# Sequence changes in a nanobody designed against ComFB

The target was the late competence development protein ComFB from Ferrimonas.

Target sequence: MELDIRNYNETLVRQVVLEQGLHLELNEDQLTDLTCLALNKLPARYIRYPVDLAGYTSSTELESMITDARNAIDVALTHLKLHPRQD

Starting nanobody, numbered sequentially along the chain: QVQLVETGGGLVQPGGSLRLSCAASGFAFRLSPMGWARQVPGKGLEWVSYILLVNNPLYQSSVKGRFTISRDNAKSTVYLQMNSLKPEDTAVYYCARDSISTRPLSLDRKNPYWGQGTQVTVSS

Here is the predicted structure of the unmutated complex.
């Protein structure tokens, strides 16, 4: 069964990766591992339609959600430094 | 349906300026990172600039200091101010909505959310 749902934190994790330049420092496998680790540290935010968030999410709430994603990325980076994956 | 419409291209001499606009509709603009890419003749598609949530801009090194990206969430519009234009800036410029992907903001061929493009030509 396929359900048309997504986790909006995927967008926020990608935002943090780009703002911190991690896409310039990490290869694709490392970015994938980082993303998985970060998403698993964040409370799930499953949605069907991103417009539902736009209607009910203030700018302050969006900034808080981005801050949570930054913290998750920081934790995930520490994990990757301690457990590096070989190509 | 998602729609992105670019305007503002044209012919300009080296050293000149242009301002591109991208009118967006059909999606939650405020919650989406947006960007500009260009198709240079004889080369592939390359990213130019990105504007992240909470107005955090990023630039390719070749345009940094000359181009300025901005967004107006109230008007669902992205802008690209291009100054000190050079002949190598000649390209078709596309406005793009970032898709959820494991890849960095490379313009992989699978991004279905960009407009028709606007031609910028820098020539004497």
């Amino acid at each position: 069964m396929e359900l048309d749902i997504r986790n909006y934190n995927e967008t926020l994790v990608r935002q943090v990766v780009l703002e911190q330049g991690l896409h310039l420092e990490l290869n694709e496998d490392q970015l994938t591992d980082l993303t998985c680790l970060a998403l698993n540290k964040l409370p799930a935010r499953y949605i069907r339609y991103p417009v539902d968030l736009a209607g009910y999410t203030s700018s302050t709430e969006l900034e808080s959600m981005i801050t949570d994603a930054r913290n998750a990325i920081d934790v995930a980076l520490t994990h990757l430094k301690l457990h590096p994956r070989q190509d | 349906q998602v729609q992105l419409v670019e305007t503002g291209g044209g012919l300009v001499q080296p050293g000149g300026s242009l301002r591109l606009s991208c009118a967006a509709s059909g999606f939650a603009f405020r919650l989406s990172p947006m960007g500009w890419a260009r198709q240079v003749p004889g080369k592939g598609l390359e990213w130019v600039s990105y504007i992240l949530l909470v107005n955090n801009p990023l630039y390719q090194s070749s345009v940094k200091g000359r181009f300025t990206i901005s967004r107006d969430n109230a008007k669902s519009t992205v802008y690209l101010q291009m100054n000190s234009l050079k002949p190598e800036d000649t390209a078709v410029y596309y406005c793009a909505r970032d898709s959820i992907s494991t890849r960095p903001l490379s313009l992989d061929r699978k991004n279905p959310y960009w407009g028709q493009g606007t031609q910028v030509t820098v020539s004497s």

All structures, and the effect of every change, were inferred from computational predictions rather than measured.

## Phe for Leu31, Thr for Leu52

Phenylalanine in place of the nanobody's Leu31, with threonine in place of Leu52, was a predicted loss for binding. Leu31 in CDR1 had nestled among target Tyr8, Leu53, Ala54 and Leu62, while Leu52 in CDR2 lay against target Gln15, Leu18 and Glu19. The mutant could not be placed reliably, perhaps because one side chain grew bulkier while the other lost nonpolar surface. The starting sequence remained the working design.

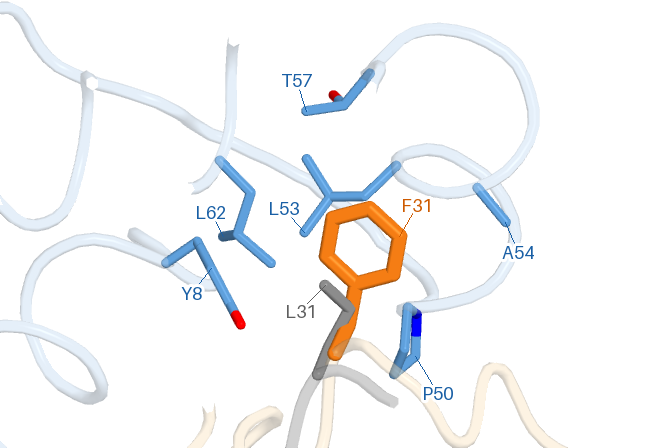
Phenylalanine (orange) in place of Leu31 (gray), with target residues including Tyr8, Leu53 and Leu62 (blue). Each close-up shows one of several predicted models, with close polar atoms joined by dashes; the text goes by what most predictions agree on, which may be fewer bonds.

## Trp for Leu31, Asp for Arg103

Comparing tryptophan in place of Leu31 and aspartate in place of Arg103 with the working design gave the predicted advantage to the working design. No dependable complex emerged. The indole may have been too large for the leucine's site, and aspartate put a negative charge where Arg103 in CDR3 had grazed target Glu28.

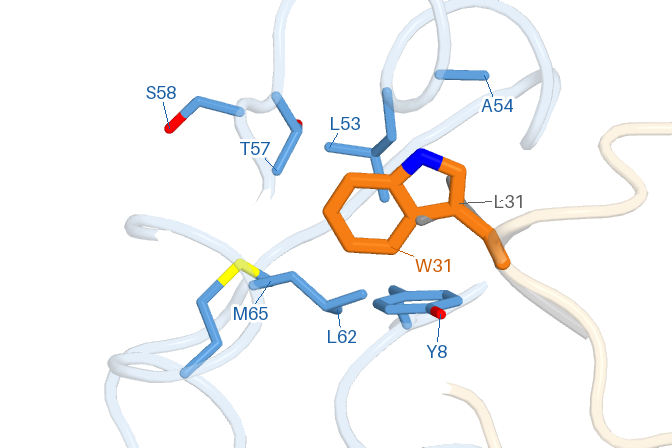
Tryptophan in place of Leu31, overlaid on the earlier pose, with target Tyr8, Leu53, Leu62 and Met65.

## Asn for Pro33, Arg for Ser101

The mutant with asparagine in place of Pro33 and arginine in place of Ser101 tied with the working design on predicted affinity. Pro33 had rested on target Thr11, whereas asparagine only brushed target Gln15 and Leu18. Arg101, replacing an unengaged serine, formed a salt bridge with target Glu10, and neighboring CDR3 residues gained backbone hydrogen bonds to target Arg14 and contact with Leu18. However, nanobody Asn56 lost its hydrogen bond to target Glu19. Gains and losses apparently cancelled, and neither change was kept.

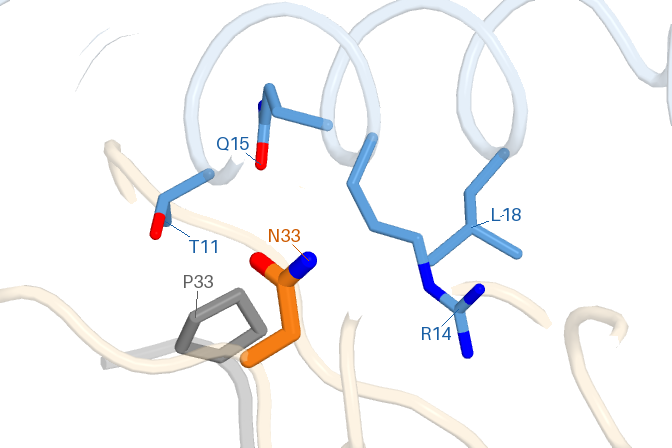
Asparagine in place of Pro33, with target Thr11, Arg14, Gln15 and Leu18.

## Asn for Leu53, Glu for Ser99

Asparagine in place of Leu53, together with glutamate in place of Ser99, was computed to reduce affinity. The nanobody's Leu53 had contacted target Gln15 and Ile66, with a backbone hydrogen bond to Gln15, and Ser99 had skimmed target Arg14. The mutant's binding mode was uncertain, but a polar amide plausibly suited the target's Ile66 less well than leucine did.

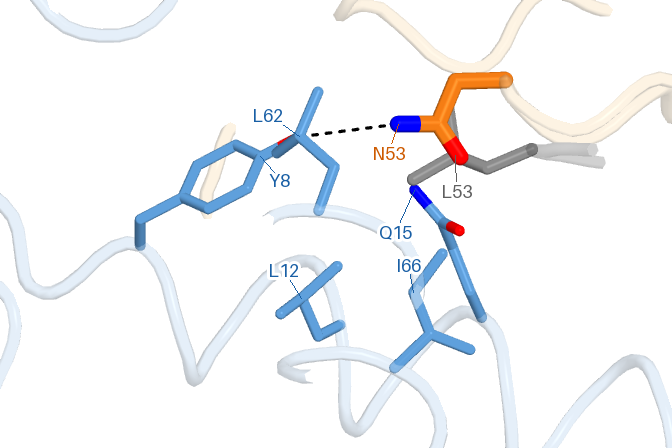
Asparagine in place of nanobody Leu53, with target Leu12, Gln15 and Ile66.

## His for Leu52, Met for Arg103

When histidine was introduced in place of Leu52 and methionine in place of Arg103, predicted binding declined. No trustworthy arrangement was found. Leu52 had lain along the target helix bearing Gln15, Leu18 and Glu19, while Arg103 was peripheral, so the polar imidazole was the likelier cause, although it was not tested alone.

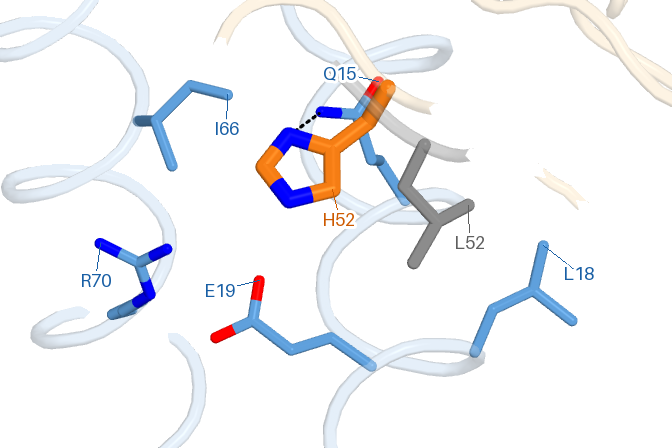
Histidine in place of Leu52, with target Gln15, Leu18 and Glu19.

## His for Leu53, Gln for Ser101

Histidine in place of Leu53, with glutamine in place of Ser101, was a loss for modelled binding. The new contacts could not be established. Ser101 had no stable contact to lose, which again suggested that an aliphatic side chain was preferred beside target Gln15 and Ile66.

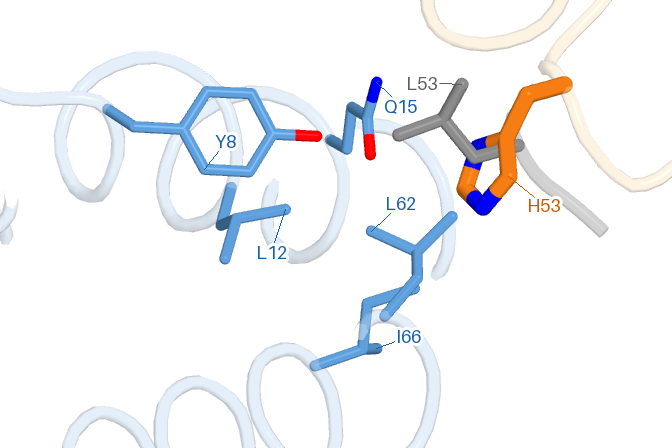
Histidine in place of nanobody Leu53, with target Tyr8, Gln15 and Ile66.

## Leu for Ala28, Leu for Pro104

With leucine in place of both Ala28 and Pro104, the predicted advantage stayed with the working design. Ala28 had sat against target Pro50, and Pro104 had lightly touched target Arg14. The mutant had no convincing placement; crowding in CDR1 and loss of proline's restraint on CDR3 were both possible reasons.

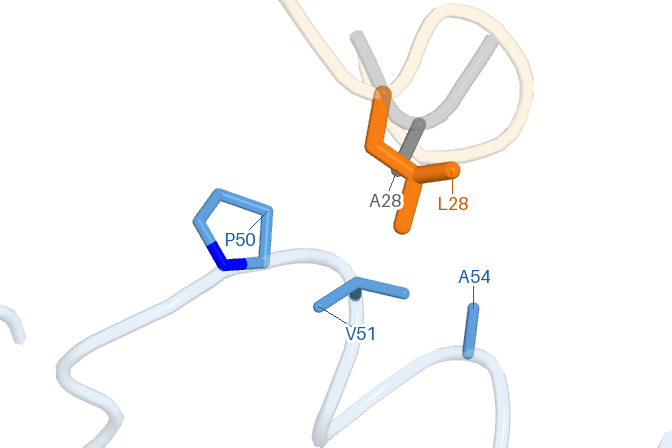
Leucine in place of Ala28, with target Pro50, Val51 and Ala54.

## Lys for Leu52, Asp for Ser99

Against the working design, the mutant with lysine in place of Leu52 and aspartate in place of Ser99 lost on predicted affinity. In principle, lysine could have paired with target Glu19 and aspartate with target Arg14, but no reliable structure supported either pairing. As with threonine and histidine at position 52, losing leucine's nonpolar contact with target Leu18 offered an explanation.

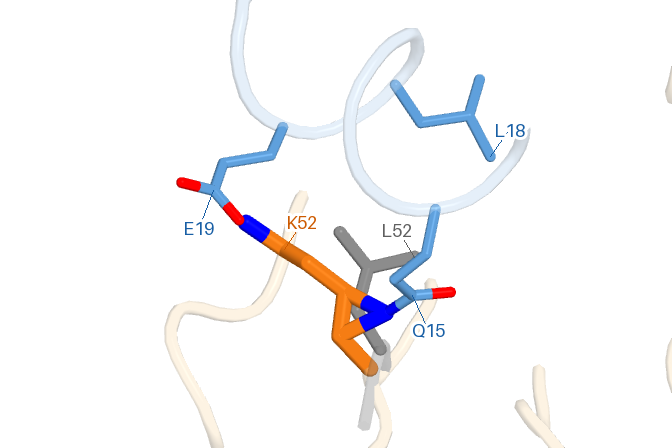
Lysine in place of Leu52, with target Gln15, Leu18 and Glu19.

## Tyr for Asp98, Lys for Thr102

Tyrosine in place of Asp98, combined with lysine in place of Thr102, was affinity-reducing in the prediction. The pair removed the carboxylate that had formed a salt bridge with target Arg14 and added a positive charge where Thr102 had grazed that same arginine. Poorer charge matching was a reasonable inference, though the mutant's geometry remained unresolved.

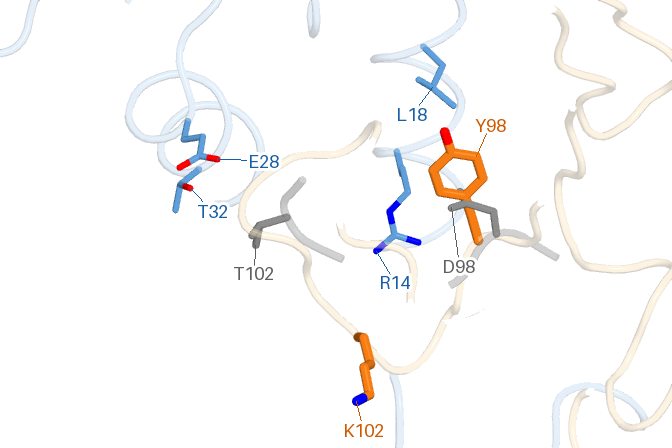
Tyrosine in place of Asp98 and lysine in place of Thr102, with target Arg14, Leu18, Glu28 and Thr32.

## Arg for Leu31, Gln for Arg103

With arginine in place of Leu31 and glutamine in place of Arg103, computed binding declined. The complex was poorly defined. Arg103 had offered only marginal contact, whereas the other change put a charge into the largely nonpolar site around target Leu53 and Leu62. Like phenylalanine and tryptophan, arginine may also have been too large there.

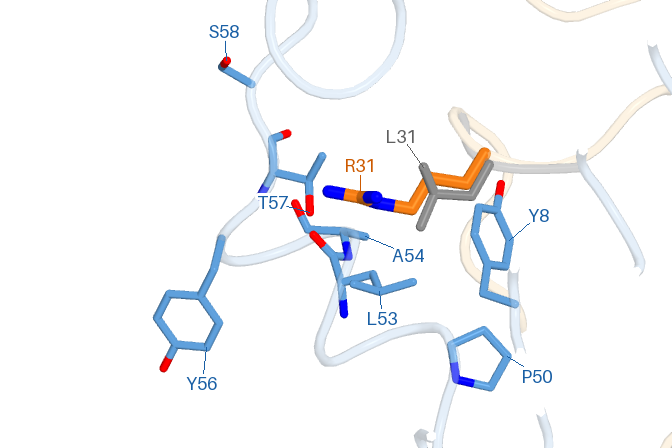
Arginine in place of Leu31, overlaid on the earlier pose, with target Tyr8, Pro50, Leu53 and Ala54.

## Ser for Val54, Leu for Arg103

Serine in place of Val54, with leucine in place of Arg103, was a predicted gain for binding. Val54 had leaned on target Glu63, whereas serine hydrogen-bonded to target Glu19, suggesting that a small hydroxyl suited these acidic surroundings. Position 103 exchanged a glancing contact with target Glu28 for one with Arg14. Nanobody Pro33 gained contact with target Gln15, although Leu31 stopped packing against target Tyr8 and Asn56 lost its bond to target Glu19. Neither change could be credited alone, and both entered the working design.

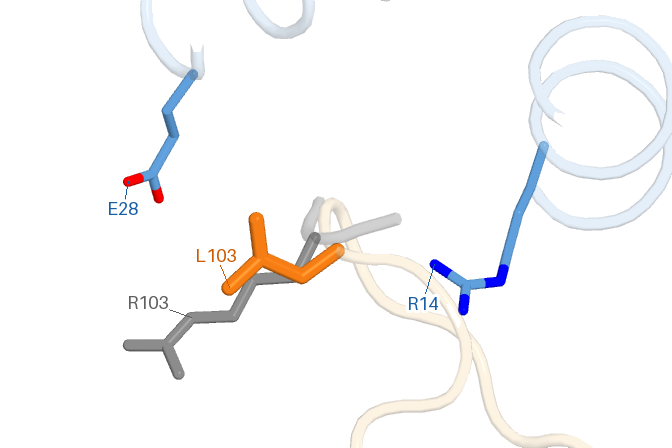
Leucine in place of Arg103, with target Arg14 and Glu28.

## His for Ser54, Glu for Leu103

Histidine in place of Ser54 and glutamate in place of Leu103 left a large predicted advantage with the working design. The mutant found no well-supported orientation. The larger ring may have disrupted the hydrogen bond to target Glu19, and any attraction between the new glutamate and target Arg14 was evidently insufficient.

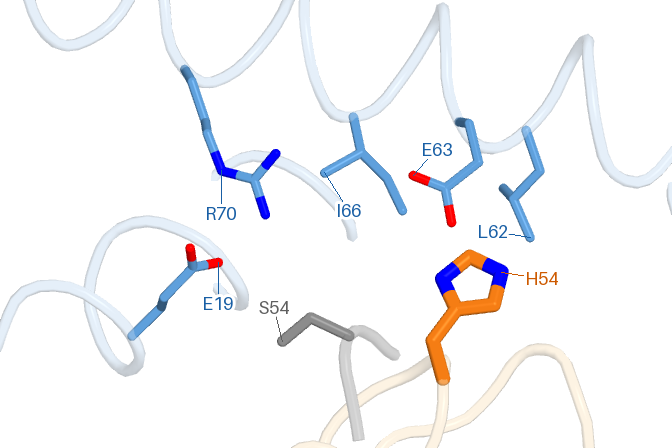
Histidine in place of Ser54, with target Glu19, Glu63, Ile66 and Arg70.

## Tyr for Leu53, Met for Tyr113

The mutant with tyrosine in place of Leu53 and methionine in place of Tyr113 lost heavily to the working design on predicted affinity. Nanobody Leu53 had held target Gln15 through packing and a backbone hydrogen bond, while Tyr113 had no persistent target contact. No new contacts could be assigned. Tyrosine may have fitted the leucine's space poorly, though an indirect effect from position 113 remained possible.

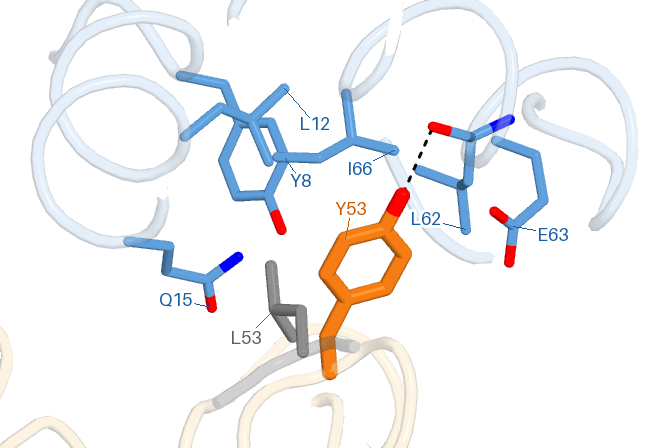
Tyrosine in place of nanobody Leu53, with target Leu12, Gln15, Leu62 and Ile66.

## Trp for Tyr50, Gln for Leu105

Tryptophan in place of Tyr50, with glutamine in place of Leu105, was predicted to reduce affinity sharply. Tyr50 in CDR2 had pressed against target Leu18, and Leu105 had made no consistent contact. The mutant's position was too uncertain to interpret, but the larger indole could have crowded the target helix.

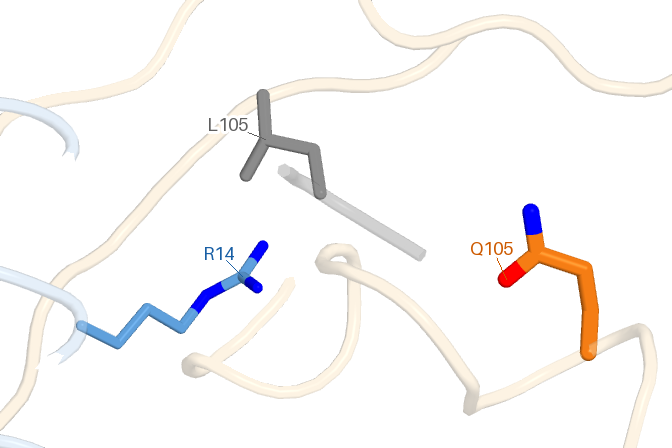
Glutamine in place of Leu105, overlaid on the earlier pose, with target Arg14.

## Asp for Ser99, Ser for Thr102

When aspartate was introduced in place of Ser99 and serine in place of Thr102, predicted binding improved. The contacts did not explain this: position 99 had no stable target partner before or after, and position 102 merely lost a faint contact with target Arg14. Both changes were carried forward. Since the same aspartate had accompanied lysine at position 52, that earlier loss more likely reflected the lysine, although the background sequences differed.

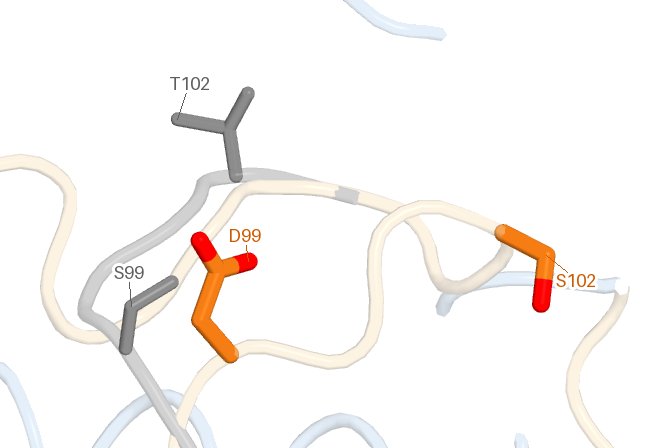
Aspartate in place of Ser99 and serine in place of Thr102, with the previous nanobody overlaid on the new pose.

## Thr for Pro104, Phe for Asn111

Threonine in place of Pro104, with phenylalanine in place of Asn111, was about neutral for predicted binding. Pro104 had by then acquired a backbone hydrogen bond to target Arg14 and contact with target His23, whereas threonine only brushed Arg14. Position 111 stayed unengaged. Nanobody Pro33 lost contact with target Thr11, but Leu31 regained packing against target Tyr8, and Asn56 and the Ile100 backbone hydrogen-bonded to target Glu19 and Thr11, respectively. These exchanges seemed to balance, and the working design was unchanged.

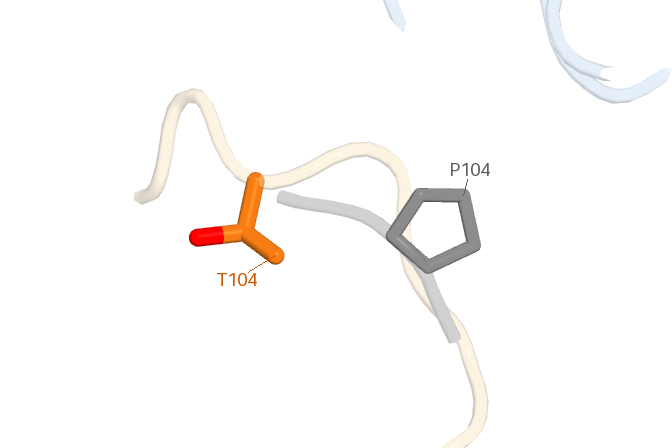
Threonine in place of Pro104, with the previous nanobody overlaid on the new pose.

## Leu for Arg30, Phe for Leu105

Comparing leucine in place of Arg30 and phenylalanine in place of Leu105 with the working design gave the predicted advantage to the mutant. Arg30 had hydrogen-bonded to the backbone of target Ala54 and Thr57; leucine instead settled against target Ser59 and Leu62. The adjacent nanobody Leu31 gained packing against target Tyr8 and Thr57. Leu105 had grazed the target's Arg14 and Leu31, while phenylalanine made no lasting contact. A broader nonpolar patch in CDR1 was a plausible cause, though the changes were not separated. Both were kept.

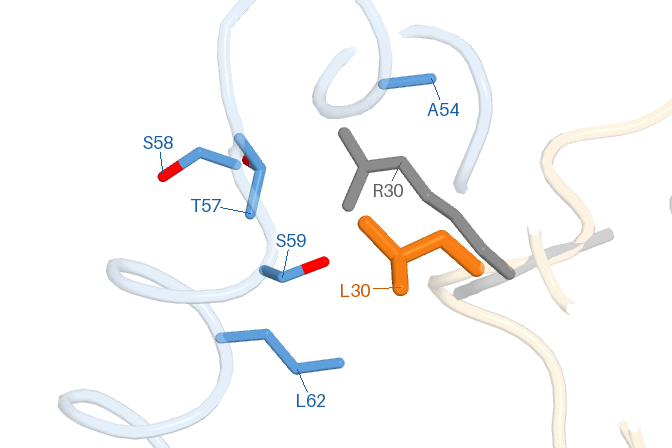
Leucine in place of Arg30, with target Ala54, Thr57, Ser59 and Leu62.

## The final design and the target's preferences

The best design carried Leu30, Ser54, Asp99, Ser102, Leu103 and Phe105. It was predicted to bind far better than the starting nanobody, with moderate confidence in its interface.

Final sequence: QVQLVETGGGLVQPGGSLRLSCAASGFAFLLSPMGWARQVPGKGLEWVSYILLSNNPLYQSSVKGRFTISRDNAKSTVYLQMNSLKPEDTAVYYCARDDISSLPFSLDRKNPYWGQGTQVTVSS

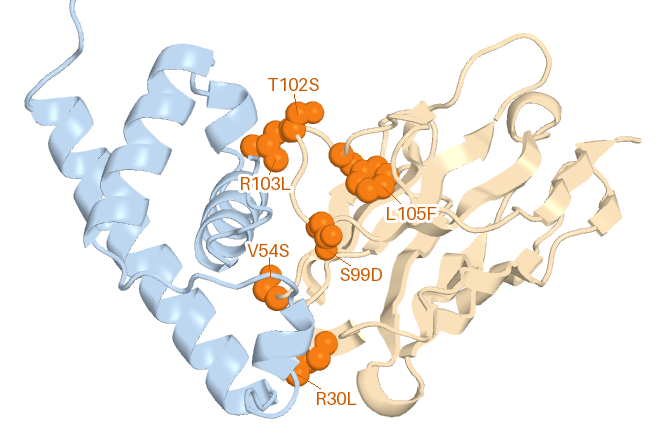
The final complex, with the target pale blue, the nanobody pale orange and side chains differing from the start as orange spheres.

The predictions favored medium-sized aliphatic side chains in CDR1 and CDR2. Leu30 and Leu31 together covered the target surface around Tyr8, Leu53 and Leu62. Nanobody Pro33, Tyr50, Leu52, Leu53 and Leu58 lined the target helix from Thr11 to Glu19. Hydrogen bonds supplemented this packing, from Tyr50 and the Leu53 backbone to target Gln15, and from the small, polar Ser54 to target Glu19.

In CDR3, the backbones of Asp99 and Ser101 bonded to target Thr11 and Arg14, respectively, while nonpolar Leu103 lay against target Arg14 and Leu18. This loop accommodated several changes, although the mutant that removed Asp98 and added a nearby lysine fared worse.

The predictions disfavored mutants with larger residues at nanobody positions 28, 31, 50 or 54, and those with polar, charged or aromatic replacements for the leucines at 52 and 53. Because every mutant carried two changes, these preferences for individual positions remained inferences.